An arginine on a helix lay at the centre of the modelled site on the target, an ELMO domain-containing protein from Strongyloidea. The binder was an antibody Fv, with its heavy (HC) and light (LC) chains each numbered sequentially. All structures and binding effects were predicted computationally, and none was measured.

Target: MAVVGINITSILVTRLRNGELLESAINVGGYLNAMNKLHRASILEFCKQWKEEKCTVKDCQHVLNRITSLLRHSQQTLLNSS

Starting design: VH: QVQLQQSGPELEKPGASVKISCKASGYTSEEDSTNWVKQSHGKSLEWIGLIVPVYDYISYNQKFRGKATLTVDKSSSTAYMDLLSLTSEDSAVYFCARNHFFYSSFDYWGSGTPVTVSS VL: DIELTQSPAIMSASPGEKVTMTCSASSSDGYMHWYQQKSGTSPKRWIYDDSTLESGVPGRFSGSGSGNSYSLTISSVEAEDDATYYCQQEDDTRYTFGSGTKVEIK

Folding the sequences together gives this model.
Amino acid sequence: MAVVGINITSILVTRLRNGELLESAINVGGYLNAMNKLHRASILEFCKQWKEEKCTVKDCQHVLNRITSLLRHSQQTLLNSS
Amino acid sequence: QVQLQQSGPELEKPGASVKISCKASGYTSEEDSTNWVKQSHGKSLEWIGLIVPVYDYISYNQKFRGKATLTVDKSSSTAYMDLLSLTSEDSAVYFCARNHFFYSSFDYWGSGTPVTVSS
Amino acid sequence: DIELTQSPAIMSASPGEKVTMTCSASSSDGYMHWYQQKSGTSPKRWIYDDSTLESGVPGRFSGSGSGNSYSLTISSVEAEDDATYYCQQEDDTRYTFGSGTKVEIK
Repeated sequence: MAVVGINITSILVTRLRNGELLESAINVGGYLNAMNKLHRASILEFCKQWKEEKCTVKDCQHVLNRITSLLRHSQQTLLNSS
Repeated sequence: QVQLQQSGPELEKPGASVKISCKASGYTSEEDSTNWVKQSHGKSLEWIGLIVPVYDYISYNQKFRGKATLTVDKSSSTAYMDLLSLTSEDSAVYFCARNHFFYSSFDYWGSGTPVTVSS
Repeated sequence: DIELTQSPAIMSASPGEKVTMTCSASSSDGYMHWYQQKSGTSPKRWIYDDSTLESGVPGRFSGSGSGNSYSLTISSVEAEDDATYYCQQEDDTRYTFGSGTKVEIK
């Protein structure tokens, strides 16, 4: 879980530097609040999709890649689904 | 079991448009994606794109941007693909296929919709 | 962009023979999946997540491989195995299929 959290933080920092969190920051009242809410939503989605019997590196990376895609293309829906 | 029922064969003229449907029935998840796949001459399979209604998420193969448009009617569990500006190169069988958005394979396939574009 | 190269394109086998087909990925660390398609029908998922057999798939089928090279093996072919087999991978919500291996049973 700590490695997952660090990966999600890295994704969000990259999007912040690229100006890609602006709509979320406006909607939730600031960039720090947006990053914290998106980070929490992303961790919750990872836990929802993660299954204990699937412990391979491929499984973990695949789930992270899908969450990255949601953070890239569907931030508001990701926030609402959590 | 999920079942995917596709609309029937289409015969069209060059320059026309066609709309293909894919209706899902049986046990489904709201996180399911509907994917579209083109098969030319019973050989090569090409992924066209996917749509996931719960996430308002659409992804296209760049080759098919401007050619294909994906939509969904949530109330009828029916996905649609519009093919625009048809040419003979668009003659193929088009499949819908479903999978959970967080899976990387396709576990359910429709029967296919043949589209023939005259000369 | 992942490219998948399947080999051979066509093979013939007699009942009881072992057959192996390969799928080479240009650049990916994702799962490899395999589909069986009989003439005039839809593809069916056959092997997924590199080596997991779909429910109802006979035990004579196996999938193996890692990195850039994957194989589907039929330990002792039967007449019902006459079909085309496609490999498939996904990267960043983009899906690629191999060109297929047609297996003809004499």

Residues labelled HC or LC belong to the binder, and all others to the target. The central arginine, Arg66, initially met HC residues 101 to 103 in CDR-H3, LC Glu90 and LC Tyr95. Each trial was compared with the reference, the best design up to that point.

The first trial made the replacement HC F101Y, where phenylalanine lay against Arg66 and Leu70 and hydrogen-bonded to Arg66 through its backbone. Predicted binding was essentially unchanged, and the reference stood. Tyrosine kept these contacts and added a hydrogen bond to the Arg66 backbone, a gain perhaps offset by losses elsewhere, including the bond from HC Tyr55 to Glu45.

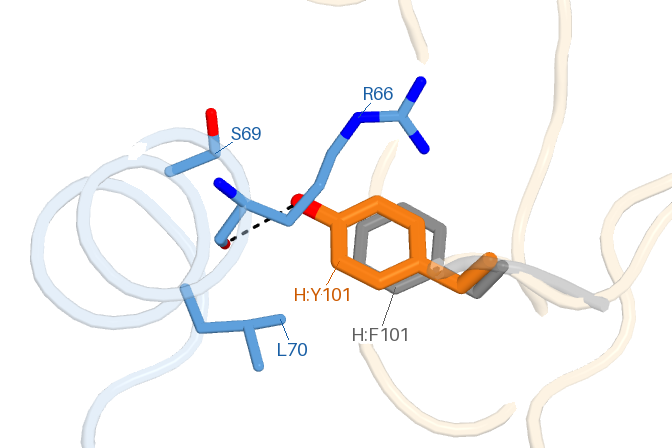
HC F101Y beside Arg66, Ser69 and Leu70, with the old side chain gray, the new one orange and target residues blue. Each close-up shows one of several predicted models, with close polar atoms joined by dashes; the description keeps to bonds found in a majority of the models.

Trial 2 combined HC F101H, at the same ring, with HC S104T, where serine grazed His62 and Arg66. The variant ranked lower and was dropped. It could not be placed reliably on the target. A smaller, more polar ring might cover Leu70 poorly, but either replacement could have been responsible.

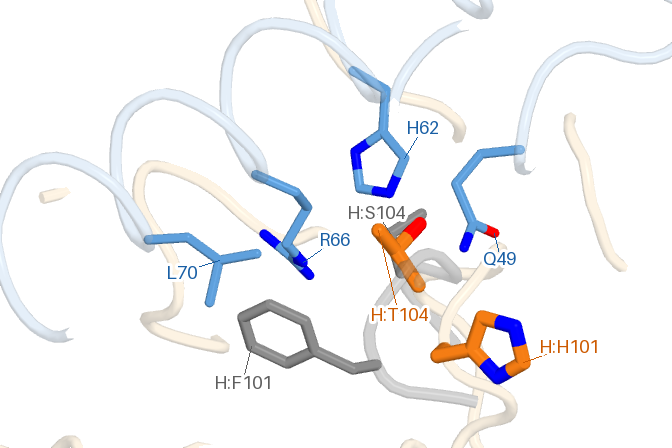
HC F101H and S104T laid onto the reference pose, with Gln49, His62, Arg66 and Leu70.

Trial 3 introduced HC Y103R and LC T93E. The tyrosine had a backbone hydrogen bond to Arg66, while the threonine only brushed Arg66 and Ser69. This pair was predicted to bind better and became the reference. HC Arg103 kept the backbone bond, lay against Glu53 and formed a salt bridge with Asp59, and LC Glu93 hydrogen-bonded to Ser69. A positive charge plausibly suited that acidic patch, although neither replacement was tested alone.

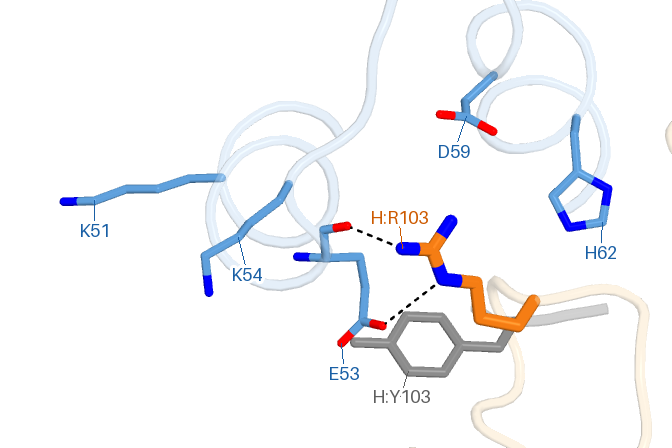
HC Y103R with Lys51, Glu53, Lys54, Asp59 and His62.

In trial 4, HC F101Y at the Arg66 and Leu70 contact was joined by LC G30Y and Y31H in CDR-L1. The glycine had no persistent contact, and the tyrosine rested against Lys58 and Asp59, hydrogen-bonding to the latter. By the model, the variant was more likely to bind, so all three were carried forward. HC Tyr101 kept the old contacts, LC Tyr30 skimmed Lys58 and His62, and LC His31 still met Lys58 and bonded to Asp59. Since HC F101Y alone had been neutral, CDR-L1 was the likelier source of the gain.

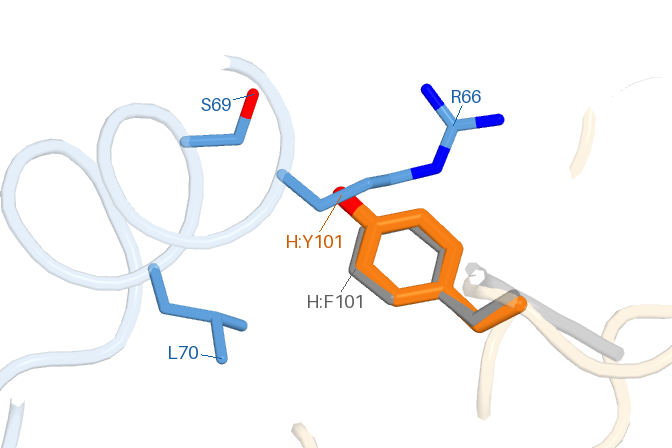
HC F101Y with Arg66, Ser69 and Leu70.

Trial 5 comprised HC Y55T, HC F102S and LC E93L. HC Tyr55 touched Leu70 and Thr77 and bonded to Glu45 and Ser74. HC Phe102 nestled among Gln49, Val63, Arg66, Ile67 and Leu70, and LC Glu93 bonded to Ser69. The set was expected to hurt binding severely and was discarded. No dependable bound arrangement emerged, possibly because small polar side chains could not replace the rings on this largely nonpolar surface.

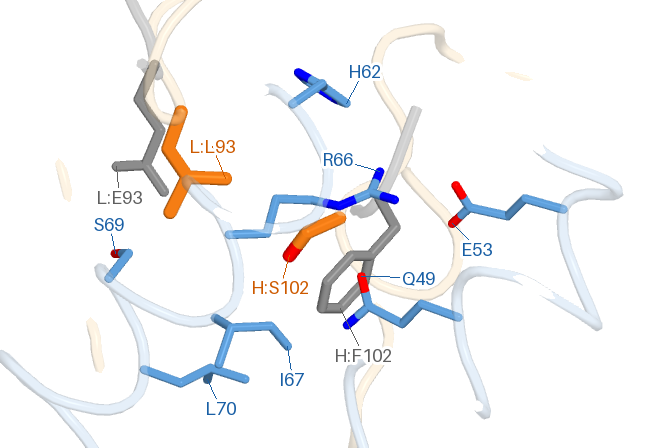
HC F102S and LC E93L with Gln49, Glu53, His62, Arg66, Ile67, Ser69 and Leu70.

Trial 6 paired HC F102S, in that same pocket, with LC Y95A, where tyrosine hydrogen-bonded to Arg66. It ranked far lower than the reference, which was retained. The model found no convincing complex. Loss of the pocket-filling ring was a shared suspect with trial 5, though losing a partner of Arg66 could also have mattered.

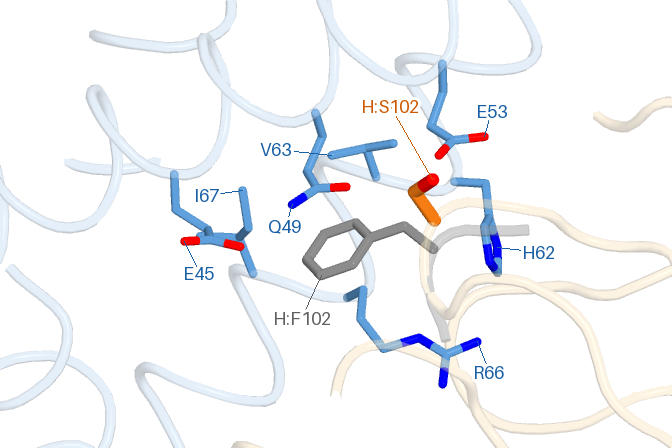
HC F102S with Glu45, Gln49, Glu53, His62, Val63, Arg66 and Ile67.

LC S28T, in trial 7, altered a serine in slight contact with Lys58. Its rank hardly moved, and it was not adopted. The threonine made no lasting contact, consistent with a peripheral position.

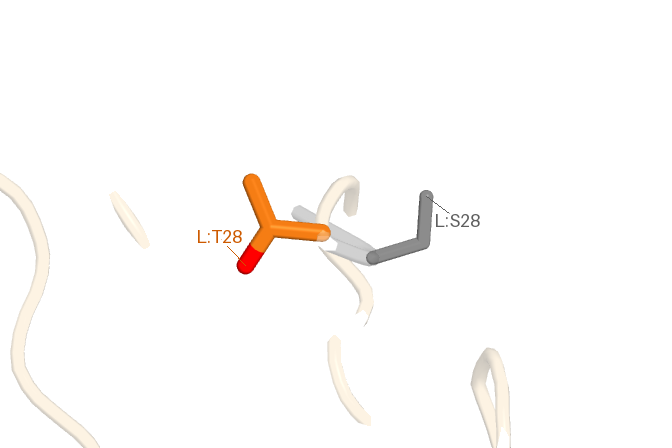
LC S28T, with no target residue close enough to be drawn.

Trial 8 made HC Y101F, LC H31Y and LC E90D. The tyrosine contacted Arg66 and Leu70, the histidine contacted Lys58 and Asp59, and the glutamate had a hydrogen bond to His62 and a salt bridge with Arg66. The combination was predicted to bind worse and was set aside. HC Phe101 preserved its position's contacts, and LC Tyr31 bonded to Thr56 instead of Asp59. The shorter LC Asp90 held Arg66 but no longer reached His62, so either LC replacement might have explained the decline.

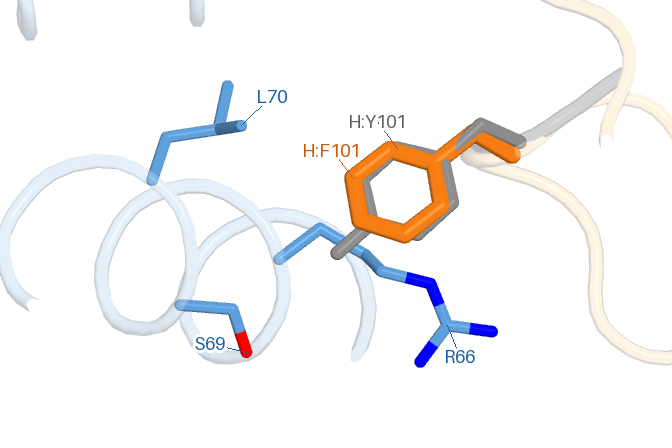
HC Y101F with Arg66, Ser69 and Leu70.

In trial 9, HC Y101E replaced the ring lying against Arg66 and Leu70, and LC E93N replaced the glutamate bonded to Ser69. The model judged this variant much less likely to bind, and the reference stayed. Its placement was too uncertain to assign contacts. A carboxylate, though complementary to arginine, may have been a poor substitute for a ring beside Leu70, but its effect was not isolated.

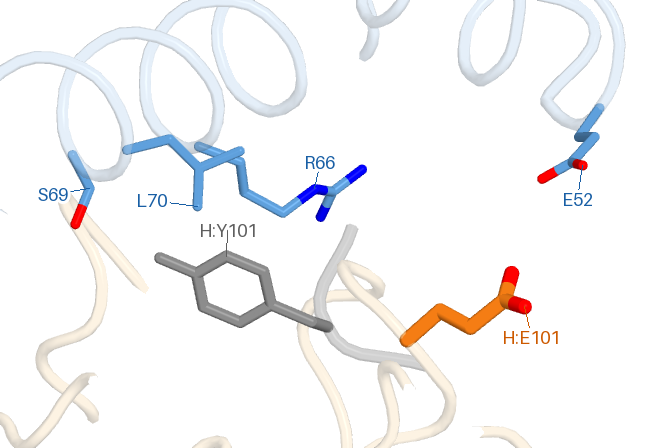
HC Y101E with Glu52, Arg66, Ser69 and Leu70.

Trial 10 tested HC Y57V in CDR-H2, where tyrosine by then lay only against His73. This replacement was expected to help and entered the reference. Valine kept the His73 contact. Elsewhere, HC Tyr101 gained a hydrogen bond to Ser69 and LC Tyr30 reached Gln61, while HC Tyr55 lost its bond to Glu45. The smaller side chain may have let the binder settle differently against the helix.

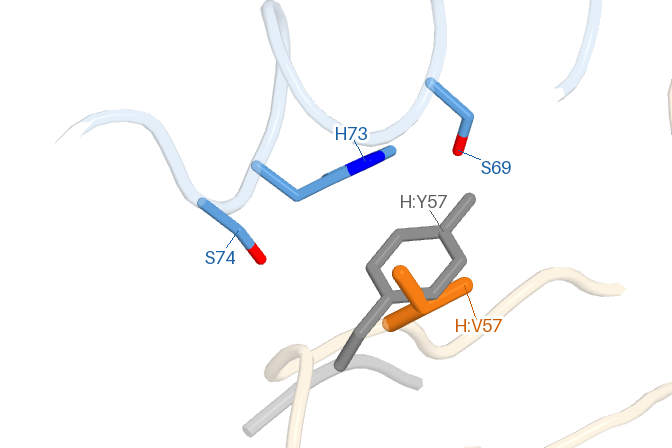
HC Y57V with Ser69, His73 and Ser74.

Trial 11 applied LC H31Y alone to the histidine that touched Lys58 and hydrogen-bonded to Asp59. The design ranked lower, so histidine remained. As in trial 8, tyrosine lay against both residues but bonded to Thr56. The compact imidazole apparently suited this spot better, perhaps through its bond to Asp59, although tyrosine had also made that bond in earlier designs.

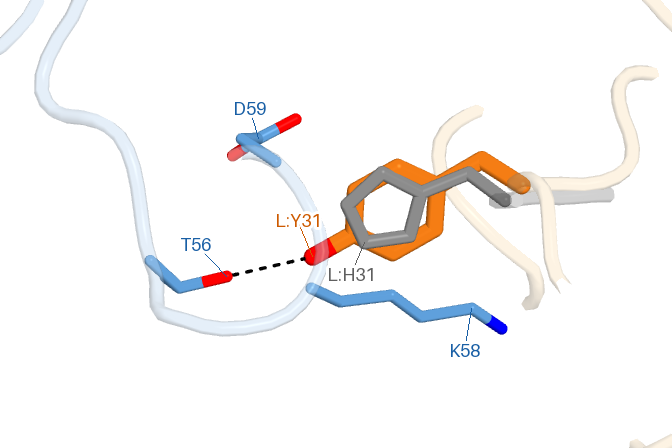
LC H31Y with Thr56, Lys58 and Asp59.

Trial 12, HC S33A, concerned a CDR-H1 serine without stable target contact. It made no appreciable difference to predicted binding and was not kept. Alanine likewise stayed clear of the target, suggesting that the hydroxyl was dispensable.

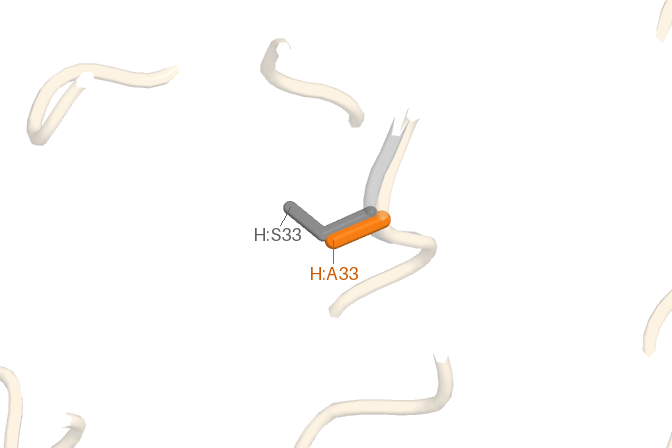
HC S33A, with no target residue near enough to be shown.

In trial 13, HC F102T replaced the ring set among Gln49, Val63, Arg66, Ile67 and Leu70, at a position whose backbone bonded to His62. The variant was predicted to bind worse and was rejected. Threonine kept the Gln49 and His62 contacts and bonded to Glu53, and HC Arg103 gained a salt bridge with Glu53. However, the rest of the pocket was vacated, and HC Glu31 lost its links to Lys48 and Gln49. Polar gains seemingly could not repay the lost hydrophobic packing, in keeping with both serine variants.

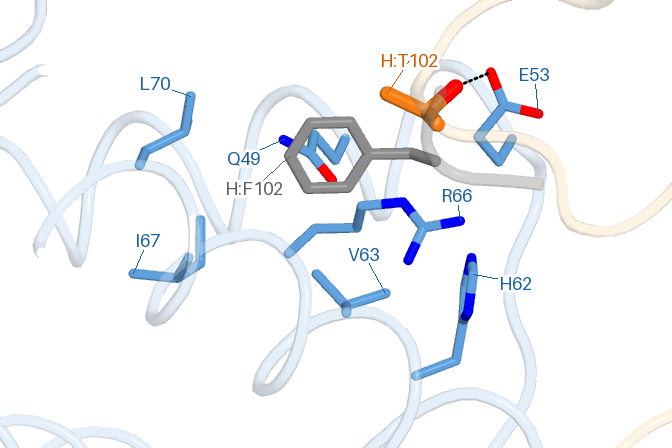
HC F102T with Gln49, Glu53, His62, Val63, Arg66, Ile67 and Leu70.

Trial 14 changed an aspartate at the fringe of His73 and Ser74, HC D56K, and another resting against Asn65, LC D92S. The variant ranked about level with the reference and did not displace it. HC Lys56 only grazed His73, and LC Ser92 hydrogen-bonded to Asn65. Neither negative charge appeared essential, unless opposing effects cancelled.

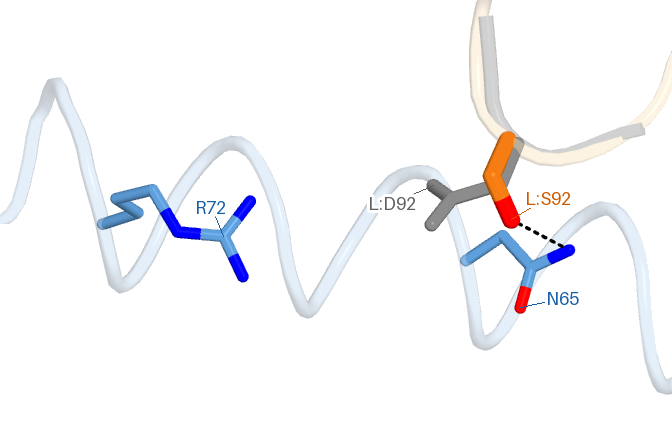
LC D92S with Asn65 and Arg72.

LC S51T, in trial 15, modified a CDR-L2 serine that had no regular contact with the target. The predicted likelihood of binding was much the same, and serine stayed. Threonine did not engage the target either, which probably explained the indifference.

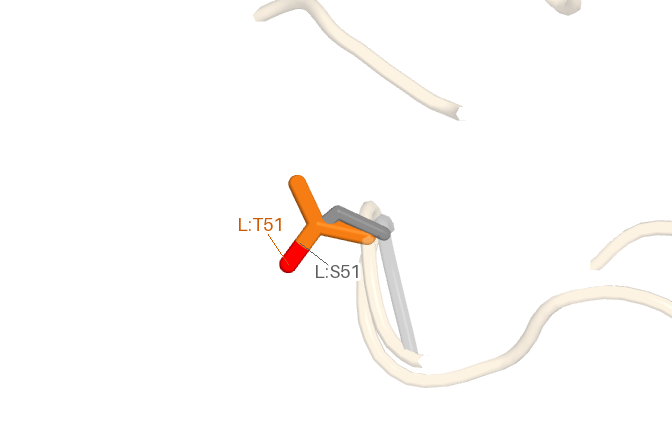
LC S51T, with no target residue within drawing range.

Trial 16 brought together HC Y101W, R103D and S104Y. The tyrosine contacted Arg66 and Ser69, the arginine contacted Glu53 and Arg66, and the serine lightly touched His62. The variant was predicted to bind far worse and was not retained. It yielded no trustworthy complex. Aspartate near Glu53 and Asp59 could have been repelled, and the larger rings could have crowded the loop, but these causes were not separable.

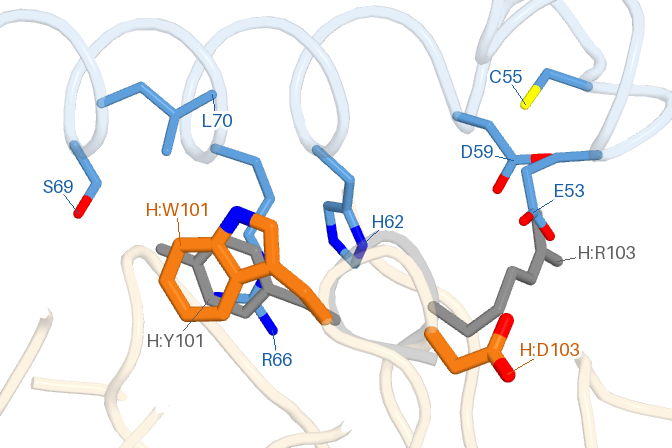
HC Y101W and R103D with Glu53, Cys55, Asp59, His62, Arg66, Ser69 and Leu70.

The best design was the reference established in trial 10, carrying HC Y57V, F101Y and Y103R with LC G30Y, Y31H and T93E. It ranked far higher than the start, and its interface was predicted with moderate confidence.

Final design: VH: QVQLQQSGPELEKPGASVKISCKASGYTSEEDSTNWVKQSHGKSLEWIGLIVPVYDVISYNQKFRGKATLTVDKSSSTAYMDLLSLTSEDSAVYFCARNHYFRSSFDYWGSGTPVTVSS VL: DIELTQSPAIMSASPGEKVTMTCSASSSDYHMHWYQQKSGTSPKRWIYDDSTLESGVPGRFSGSGSGNSYSLTISSVEAEDDATYYCQQEDDERYTFGSGTKVEIK

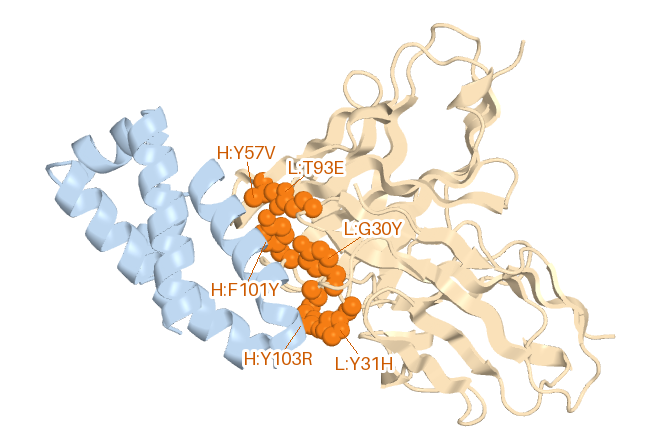
The final complex, with the target pale blue, the binder pale orange and side chains differing from the start as orange spheres.

Overall, the predictions favored an aromatic core: phenylalanine at HC 102 against Val63, Ile67 and Leu70, and tyrosine or phenylalanine at HC 101 against Arg66. The best design also kept HC Tyr55 over Leu70 and Thr77, and held Arg66 with CDR-H3 backbone bonds, LC Glu90 and LC Tyr95.

Around that core, single replacements supported compact valine over tyrosine at HC 57, beside His73, and histidine over tyrosine at LC 31, beside Lys58 and Asp59. Arginine at HC 103 near Glu53, glutamate at LC 93 near Ser69 and tyrosine at LC 30 near Gln61 and His62 were favored only in combinations.

The clearest thing to avoid was a small polar residue at HC 102. The predictions also disfavored combinations that put an acid at HC 101 or 103, shortened LC Glu90 or removed the ring of HC Tyr55 or LC Tyr95, while conservative replacements away from the interface offered no expected gain.